Designing a minibinder against an OB-fold domain from Solirubrobacterales

A tryptophan sits in a loop beside the strands that form the binding site on our target, an OB-fold domain-containing protein from Solirubrobacterales. We approach this site with a 71-residue minibinder. Every structure and every effect on binding described here is computed, not measured.

Target sequence: MEPSPAAVVAEHAAHGRLAFQRDREGRAVWPPRVGGFTWAVSAGRGAVYASTTARPRGEEPYDVSLIDLDEGFRIMSRVVGAPVAIGTRVRAVWQDGLVLFEADPDRSAEVAGPSPR

Starting binder: GAYVIFEDEDGRELIVVMLGEYEGFLPPNNLELTEEEREEIEELAEEVLENPNIKEVEFLGRTWRVVELQQ

That tryptophan is the target's W30, and the binder's Q70 hydrogen-bonds to it. Nearby, binder E68 forms a salt bridge with target R74, while the binder's third strand runs along target residues A50 to A54. Each candidate carries substitutions in the binder and is compared with the current lead, initially the starting design.

1. Would one predict weaker binding with Y3I and I5E, both in the first strand? Result: Yes, far weaker binding is predicted, and the candidate cannot be placed reliably. Binder Y3 rests against target L66 and M76, while I5 grazes target Y49 and R74. Removing a broad ring and putting a charge nearby may spoil a hydrophobic patch.

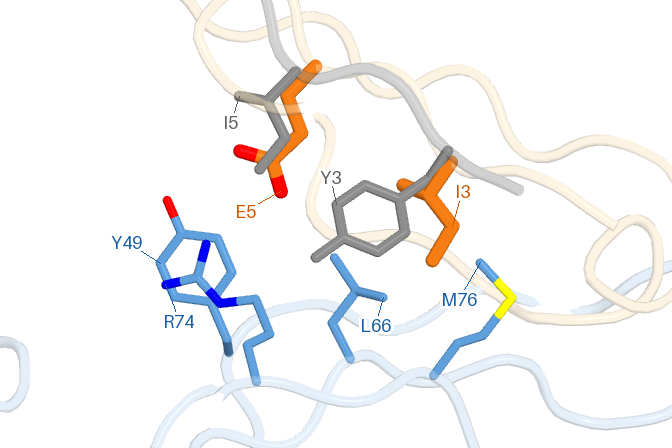
Y3I and I5E overlaid on the earlier pose near target Y49, L66, R74 and M76, with old side chains gray, new ones orange and target residues blue. Dashes in these pictures mark polar contacts in a single prediction; the text counts only contacts that most of the models share.

2. How does a candidate with L26D in the third strand and Q70S in the fifth compare with the current lead? Result: It is predicted to bind far more weakly, with no dependable pose. Binder L26 lies against target A50, S51, T52 and L66, where aspartate would probably be costly to bury. Serine may also be too short to keep Q70's hydrogen bonds to target W30 and the R74 backbone.

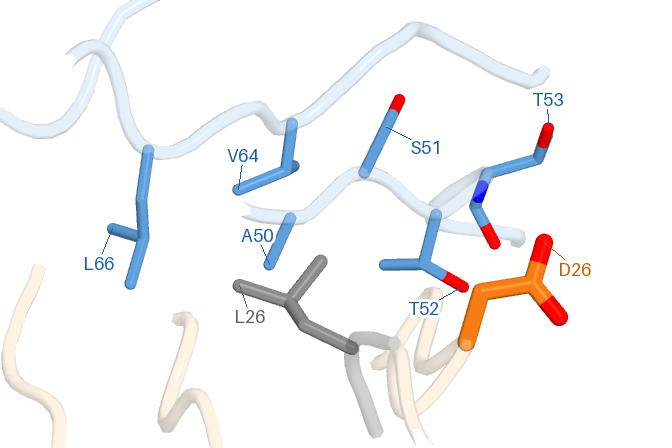
L26D overlaid on the earlier pose, beside target A50 to T53, V64 and L66.

3. Would you expect Y3L with Q70F to destabilise the complex? Result: Yes, severe destabilisation is predicted, and the binder's position becomes uncertain. Leucine keeps binder position 3 hydrophobic but offers target L66 and M76 less surface. Phenylalanine at 70 cannot make glutamine's side-chain hydrogen bonds. Either could be responsible.

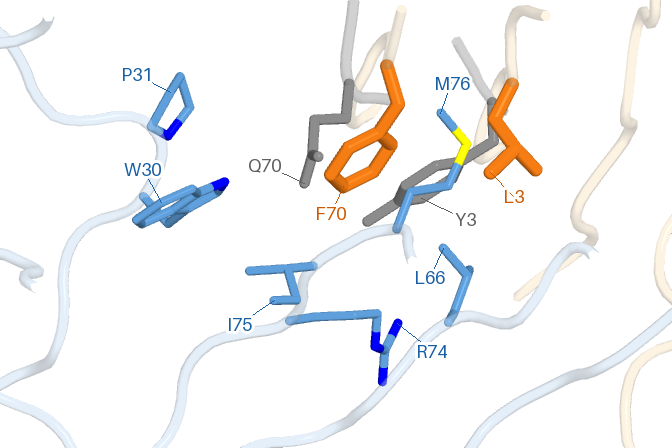
Q70F and Y3L with target W30, P31, L66, R74 and M76.

4. Can you tell whether I5L, L19H and Q70F together lose or gain predicted affinity? Result: They lose much of the predicted affinity, leaving no trustworthy pose. I5L alters a marginal contact, but L19H puts a polar ring where the binder's second strand meets target V64. Q70F again removes hydrogen-bonding ability beside target W30, though its own share is unknown.

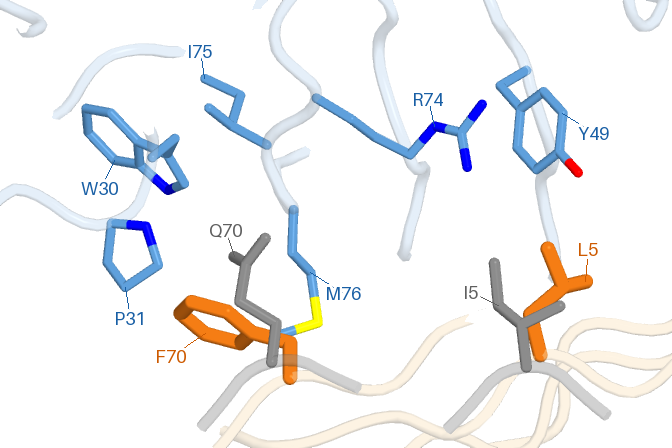
Q70F and I5L near target W30, P31, Y49 and R74.

5. Would Y22W, in the third strand, with Q70E likely compromise the binder's hold? Result: Yes, the modelled hold weakens. Binder W22 retains tyrosine's contact with target A54 but not its hydrogen bond to the T53 backbone. Binder E70 still bonds to target W30 and touches P31, yet loses the packing against W30 and the bond to the R74 backbone. That last loss may reflect the missing amide, since a carboxylate cannot donate a hydrogen bond.

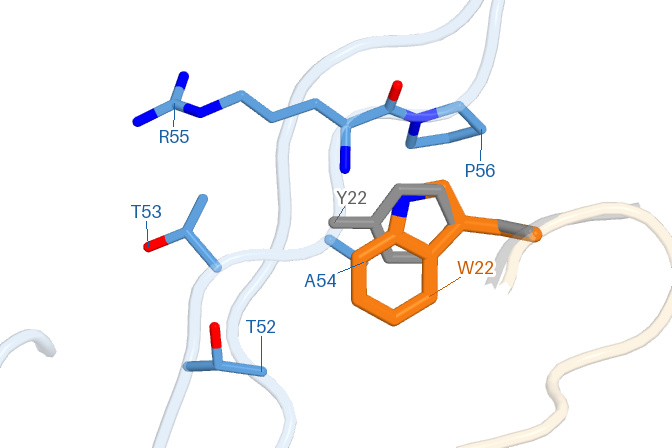
Y22W beside target T52 to P56.

6. Would one expect poorer binding from I5M with E68R, in the first and fifth strands? Result: Yes, much poorer binding is expected, with no reliable placement. Binder I5 makes only glancing contacts, whereas E68 pairs with target R74. Replacing that salt bridge with two positive charges is the likelier cause.

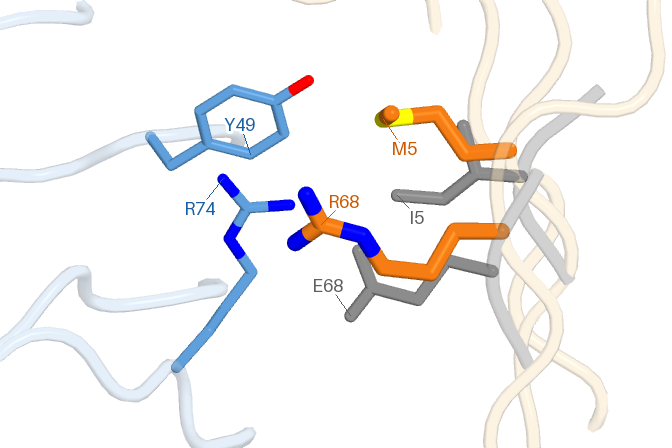
E68R and I5M near target Y49 and R74.

7. How does modelled binding compare after L26Y and, in the following loop, P28E? Result: Predicted binding is about the same. Binder Y26 gives up leucine's contacts with target A50, S51, T52 and L66, while E28 merely brushes target I86, where proline had no lasting partner. The contacts do not explain why so little changes, and the starting design remains the lead.

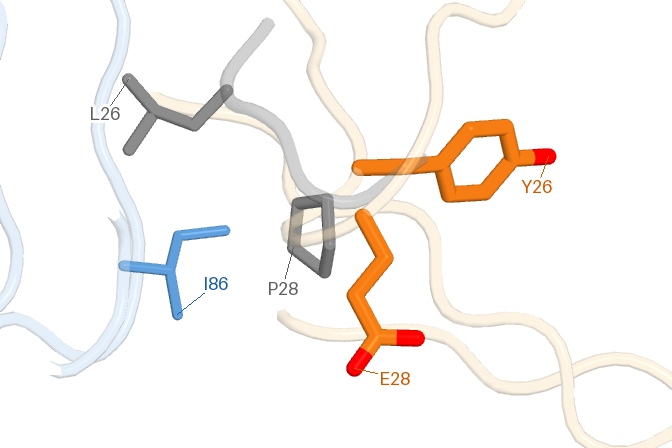
L26Y and P28E near target I86, with the old binder overlaid on the new pose.

8. Would you expect I15H, in the second strand, with Y22A to destabilise the complex? Result: Yes, the predicted complex is much less stable and its arrangement is uncertain. Binder I15 lightly touches target Y49, A50 and L66, a largely nonpolar setting that may not suit histidine. Alanine at 22 removes the ring that meets target A54 and bonds to the T53 backbone.

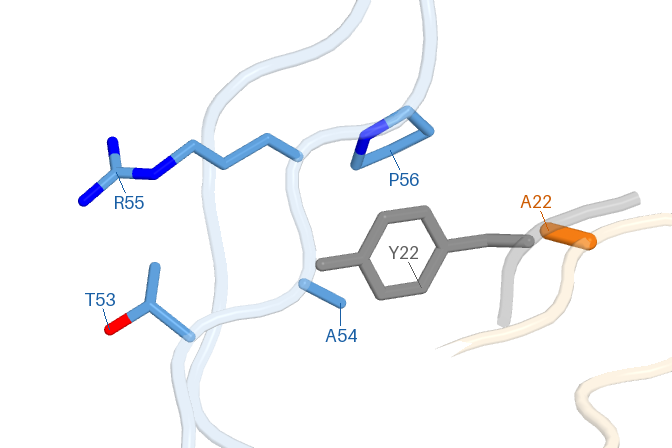
Y22A beside target T53, A54, R55 and P56.

9. Is computed affinity lost or gained with Y3H and the loop substitution P27Y? Result: Predicted affinity falls steeply, and no convincing pose emerges. Histidine is smaller and more polar than the tyrosine facing target L66 and M76. Binder P27 sits against target S51, and replacing it both adds bulk and frees the backbone, either of which could disturb the loop.

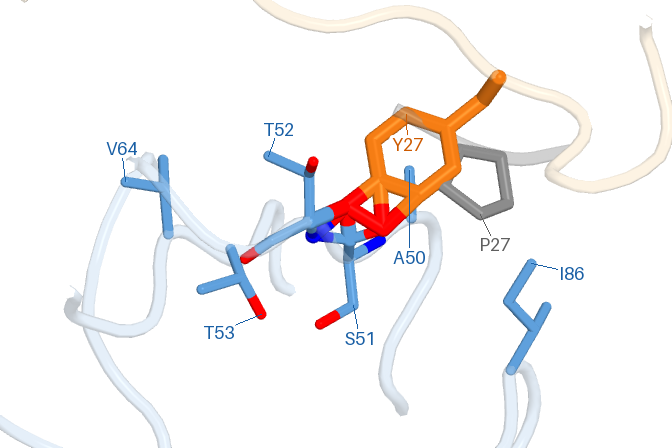
P27Y near target A50 to T53, V64 and I86.

10. Would L26M with P28K likely compromise the hold on the target? Result: No, the hold is predicted to tighten. Binder M26 keeps leucine's contacts with target A50, S51, T52 and L66 and extends to V64 and S65, plausibly because it is longer and unbranched. Binder K28, replacing an unengaged proline, lies against target Y49 and A50 and bonds to the Y49 backbone. Binder L19 also gains contact with target Y62 and M76. The credit cannot be divided, and both substitutions pass into the new lead.

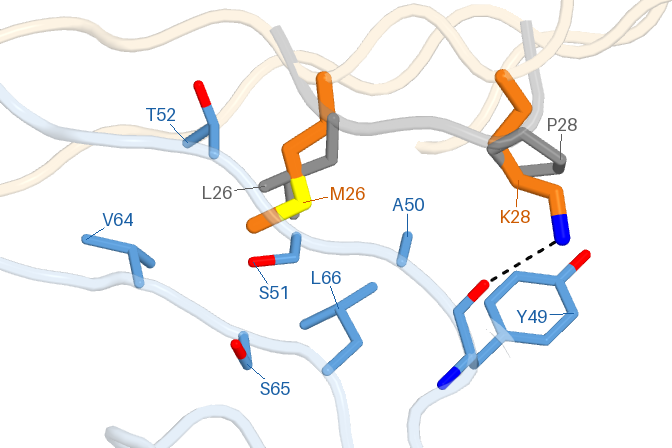
L26M and P28K with target Y49 to T52 and V64 to L66.

11. Would one predict weaker binding from E13R, in the second strand, with M26L? Result: Yes, weaker binding is predicted. Binder R13 keeps glutamate's hydrogen bond to target Y49 but brings a positive charge close to target R74. Binder L26 only skims target A50, and the pose shifts. The binder's I15 leaves target L66, its L19 leaves target M76, and its K28 loses the backbone bond, so the damage spreads beyond the substituted positions.

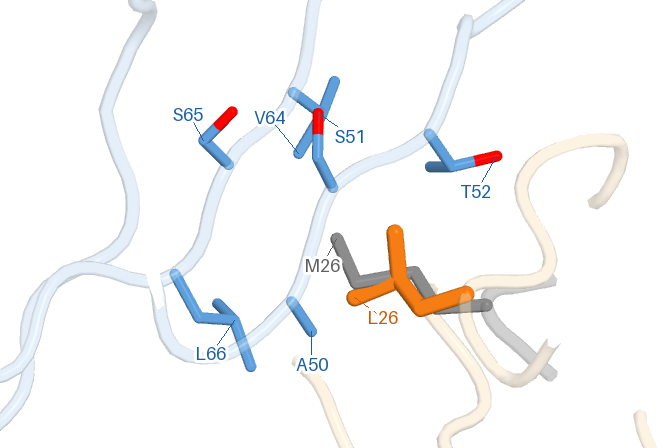
M26L beside target A50 to T52 and V64 to L66.

12. How does the combination of E13R, L19V and M26L compare with the current lead? Result: It is predicted to bind about equally well, and the lead stays. Binder R13 still bonds to target Y49 near R74, and now also bonds to the target's R117 backbone. Binder V19 trades target Y62 and M76 for V64, and I5 settles against target Y49. Yet L26 hardly reaches target T52, binder F25 and K28 lose their hydrogen bonds, and I15 leaves target L66. Only L19V separates this candidate from the previous one, so valine appears helpful in this background.

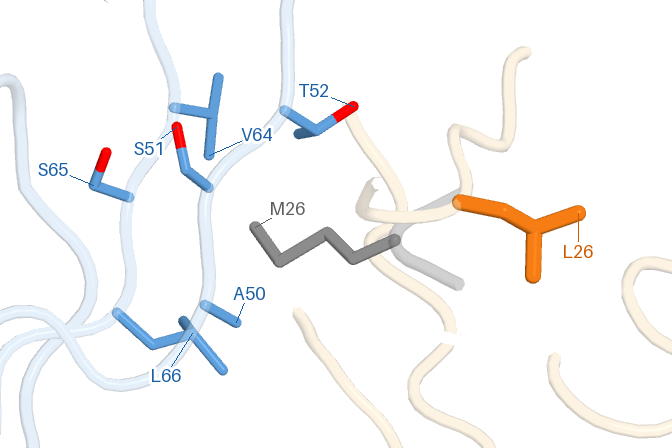
M26L in this candidate, with target A50 to T52 and V64 to L66.

13. Would you expect Y3F with M26L to destabilise the complex? Result: Yes, lower stability is predicted. Binder F3 keeps target L66 but exchanges M76 for R74. Binder L26 meets only target S51, T52 and L66, and K28 loses both its contact with target A50 and its bond to the Y49 backbone. That bond disappears in each M26L candidate, suggesting that methionine helps position the lysine.

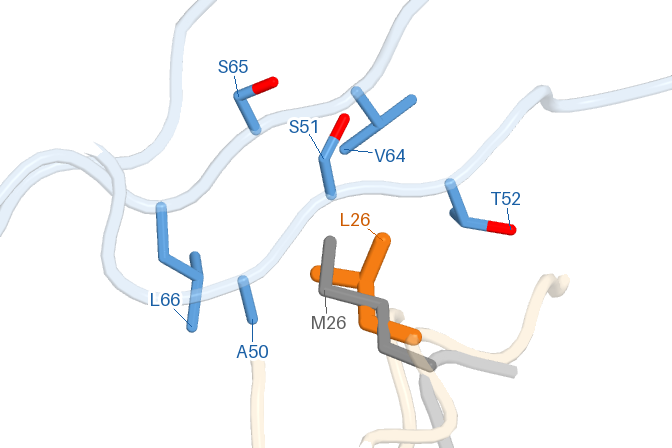
M26L, here accompanied by Y3F, beside target A50 to T52 and V64 to L66.

14. Can you tell whether modelled affinity is lost or gained with E13R, L19V and, in the binder's helix, L49F? Result: Predicted affinity rises. Binder R13 bonds to target Y49 and both lies along R117 and bonds to its backbone, perhaps offsetting the nearby charge of target R74. Binder V19 again moves from target Y62 and M76 to V64, and I5 gains target Y49, although K28 leaves target A50. Binder position 49 has no persistent target contact before or after. Keeping M26 may explain the advantage over candidate 12, but an indirect effect of F49 is possible. All three substitutions enter the lead.

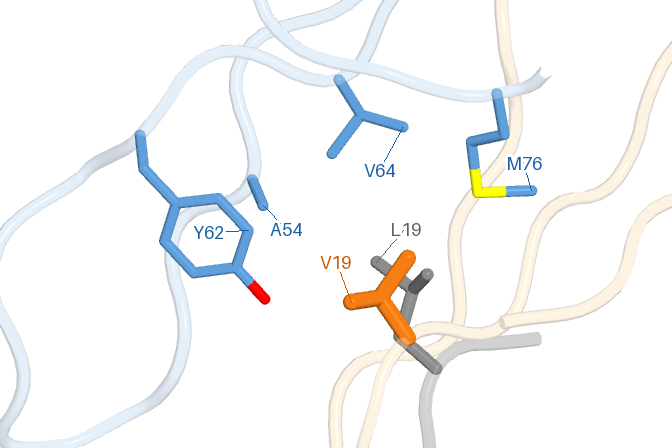
L19V among target A54, Y62, V64 and M76.

15. Would I15T with Y22H likely compromise the binder's hold? Result: Yes, the modelled hold weakens greatly. Binder I15 now packs against target Y49 and L66, which the smaller, more polar threonine only grazes. Histidine at 22 loses tyrosine's contact with target A54. Binder M26 also leaves target V64 and K28 loses its backbone bond, suggesting a general loosening.

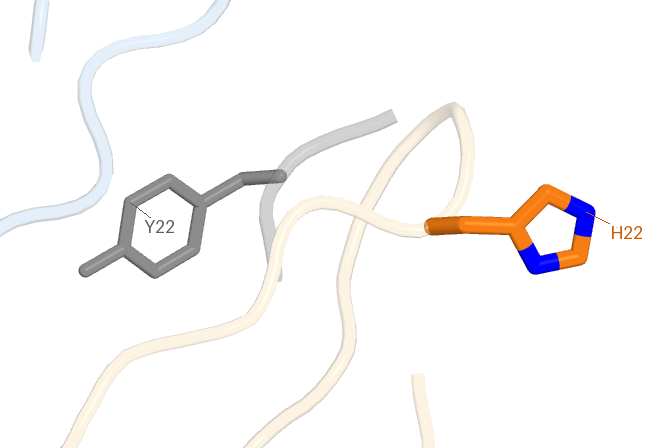
Y22H, with the old binder overlaid on the new pose and no target residue close enough to draw.

16. Would one expect poorer binding from the loop substitution E21N with E68I? Result: Yes, far poorer binding is expected. Binder position 21 stays clear of the target either way, but I68 cannot form the salt bridge and scarcely meets target R74. Binder Y3 also loses target R74, and Q70 loses its bonds to target W30 and the R74 backbone. The salt bridge may therefore organise this whole corner.

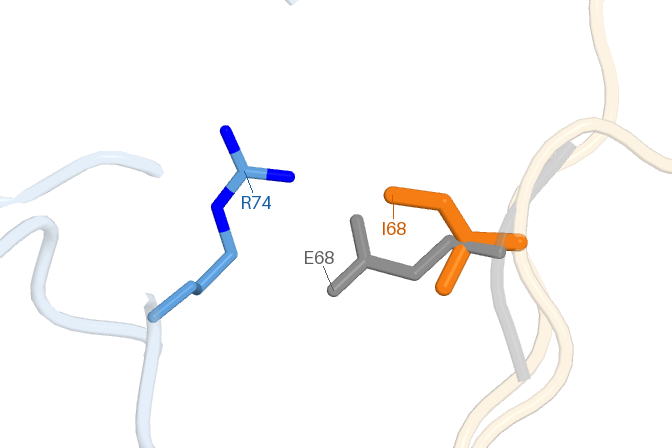
E68I beside target R74.

17. How does a candidate with Y22W and E23K, both in the third strand, compare with the current lead? Result: It is predicted to bind more tightly, and both substitutions are kept. Binder Y22 meets only target A54 in the lead, whereas the larger W22 spreads across target T52, T53, A54, R55 and P56. Position 23 has no lasting target contact, so the ring is the likelier contributor, though it is not tested alone. In candidate 5, with Q70E and a different background, W22 reaches only target A54, so its value seems to depend on context.

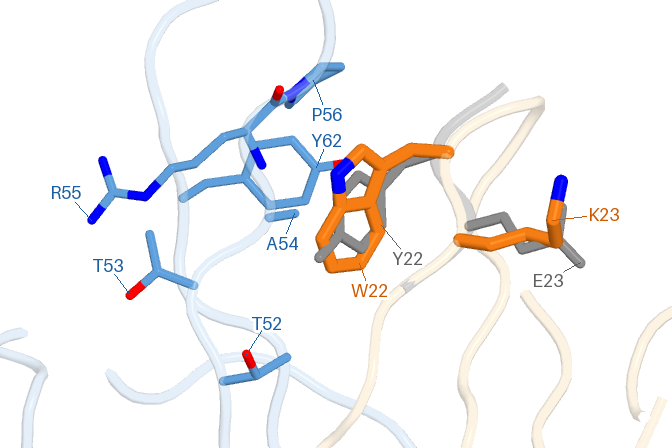
Y22W and E23K with target T52 to P56 and Y62.

18. Would you expect A2I and I5F, in the first strand, with R13E to destabilise the complex? Result: Yes, marked destabilisation is predicted. Binder I2, like alanine, just brushes target M76, and F5 adds target R117 to its Y49 contact. Binder E13, however, loses arginine's bonds to target Y49 and R117. Binder I15 gains target L66, but Y3 loses target R74 and V19 loses target V64. Glutamate at 13 bonds to target Y49 in earlier leads, so crowding by F5 may share the blame.

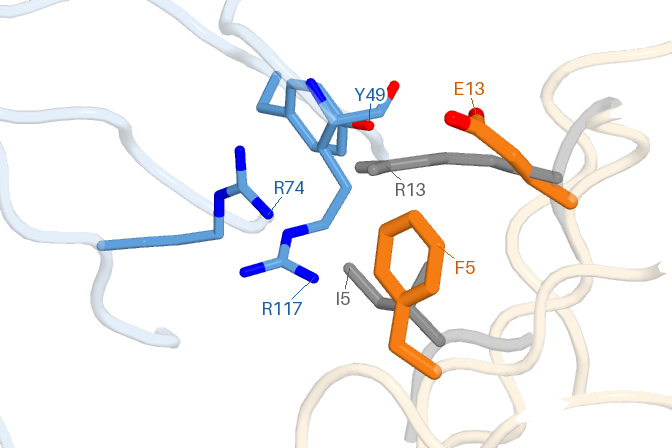
R13E and I5F near target Y49, R74 and R117.

19. Is computed affinity lost or gained with Y3D and E68V? Result: Predicted affinity drops sharply, and the binder cannot be positioned with confidence. Aspartate replaces a ring lying against target L66, R74 and M76, while valine abolishes the salt bridge to target R74. The new negative charge apparently cannot stand in for the one removed.

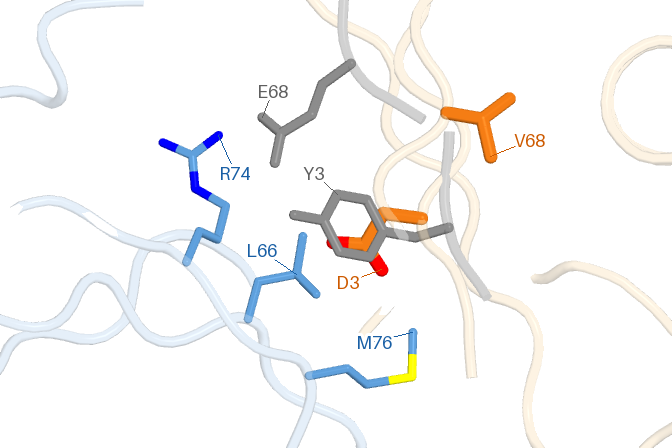
Y3D and E68V overlaid on the earlier pose, near target L66, R74 and M76.

The best design overall is candidate 17, carrying E13R, L19V, Y22W, E23K, L26M, P28K and L49F. Its interface is modelled with confidence, and it is predicted to bind far better than the starting design.

Final binder: GAYVIFEDEDGRRLIVVMVGEWKGFMPKNNLELTEEEREEIEELAEEVFENPNIKEVEFLGRTWRVVELQQ

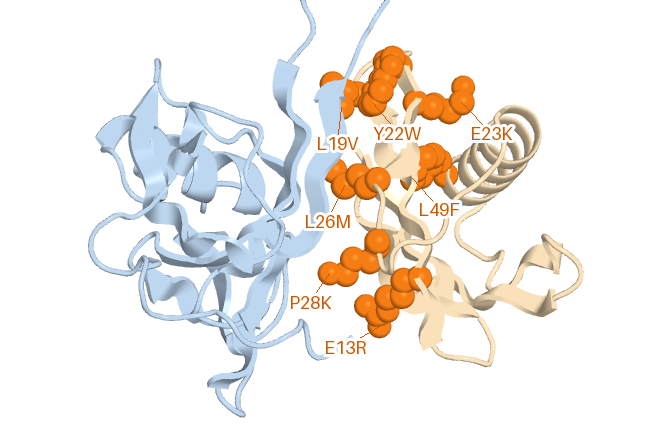
The whole final complex, with the target pale blue, the binder pale orange and side chains that differ from the start shown as orange spheres.

So what does this target want? The predictions favor hydrophobic cover for its strands: binder Y3 over target L66 and M76, isoleucines at 5 and 15 against target Y49, V17 against target M76, and a compact V19 against target Y62 and V64. Along the binder's third strand, they favor a broad tryptophan at 22 over target T52 to P56, a backbone hydrogen bond from F25 to target T52, and a flexible methionine at 26 reaching both target A50 to T52 and V64 to L66.

Among polar contacts, the predictions favor an acid at binder position 68 for target R74 and glutamine at 70 for target W30 and the R74 backbone. They also favor long basic side chains at 28, for the target's Y49 backbone, and at 13, for target Y49 and R117.

They disfavor replacing binder Y3, E68 or Q70, and putting small or polar residues at 15 or 22, or aspartate at 26. Every candidate combines substitutions, so these preferences are inferred from groups of changes, and adding bulk appears most useful when the neighbouring contacts survive.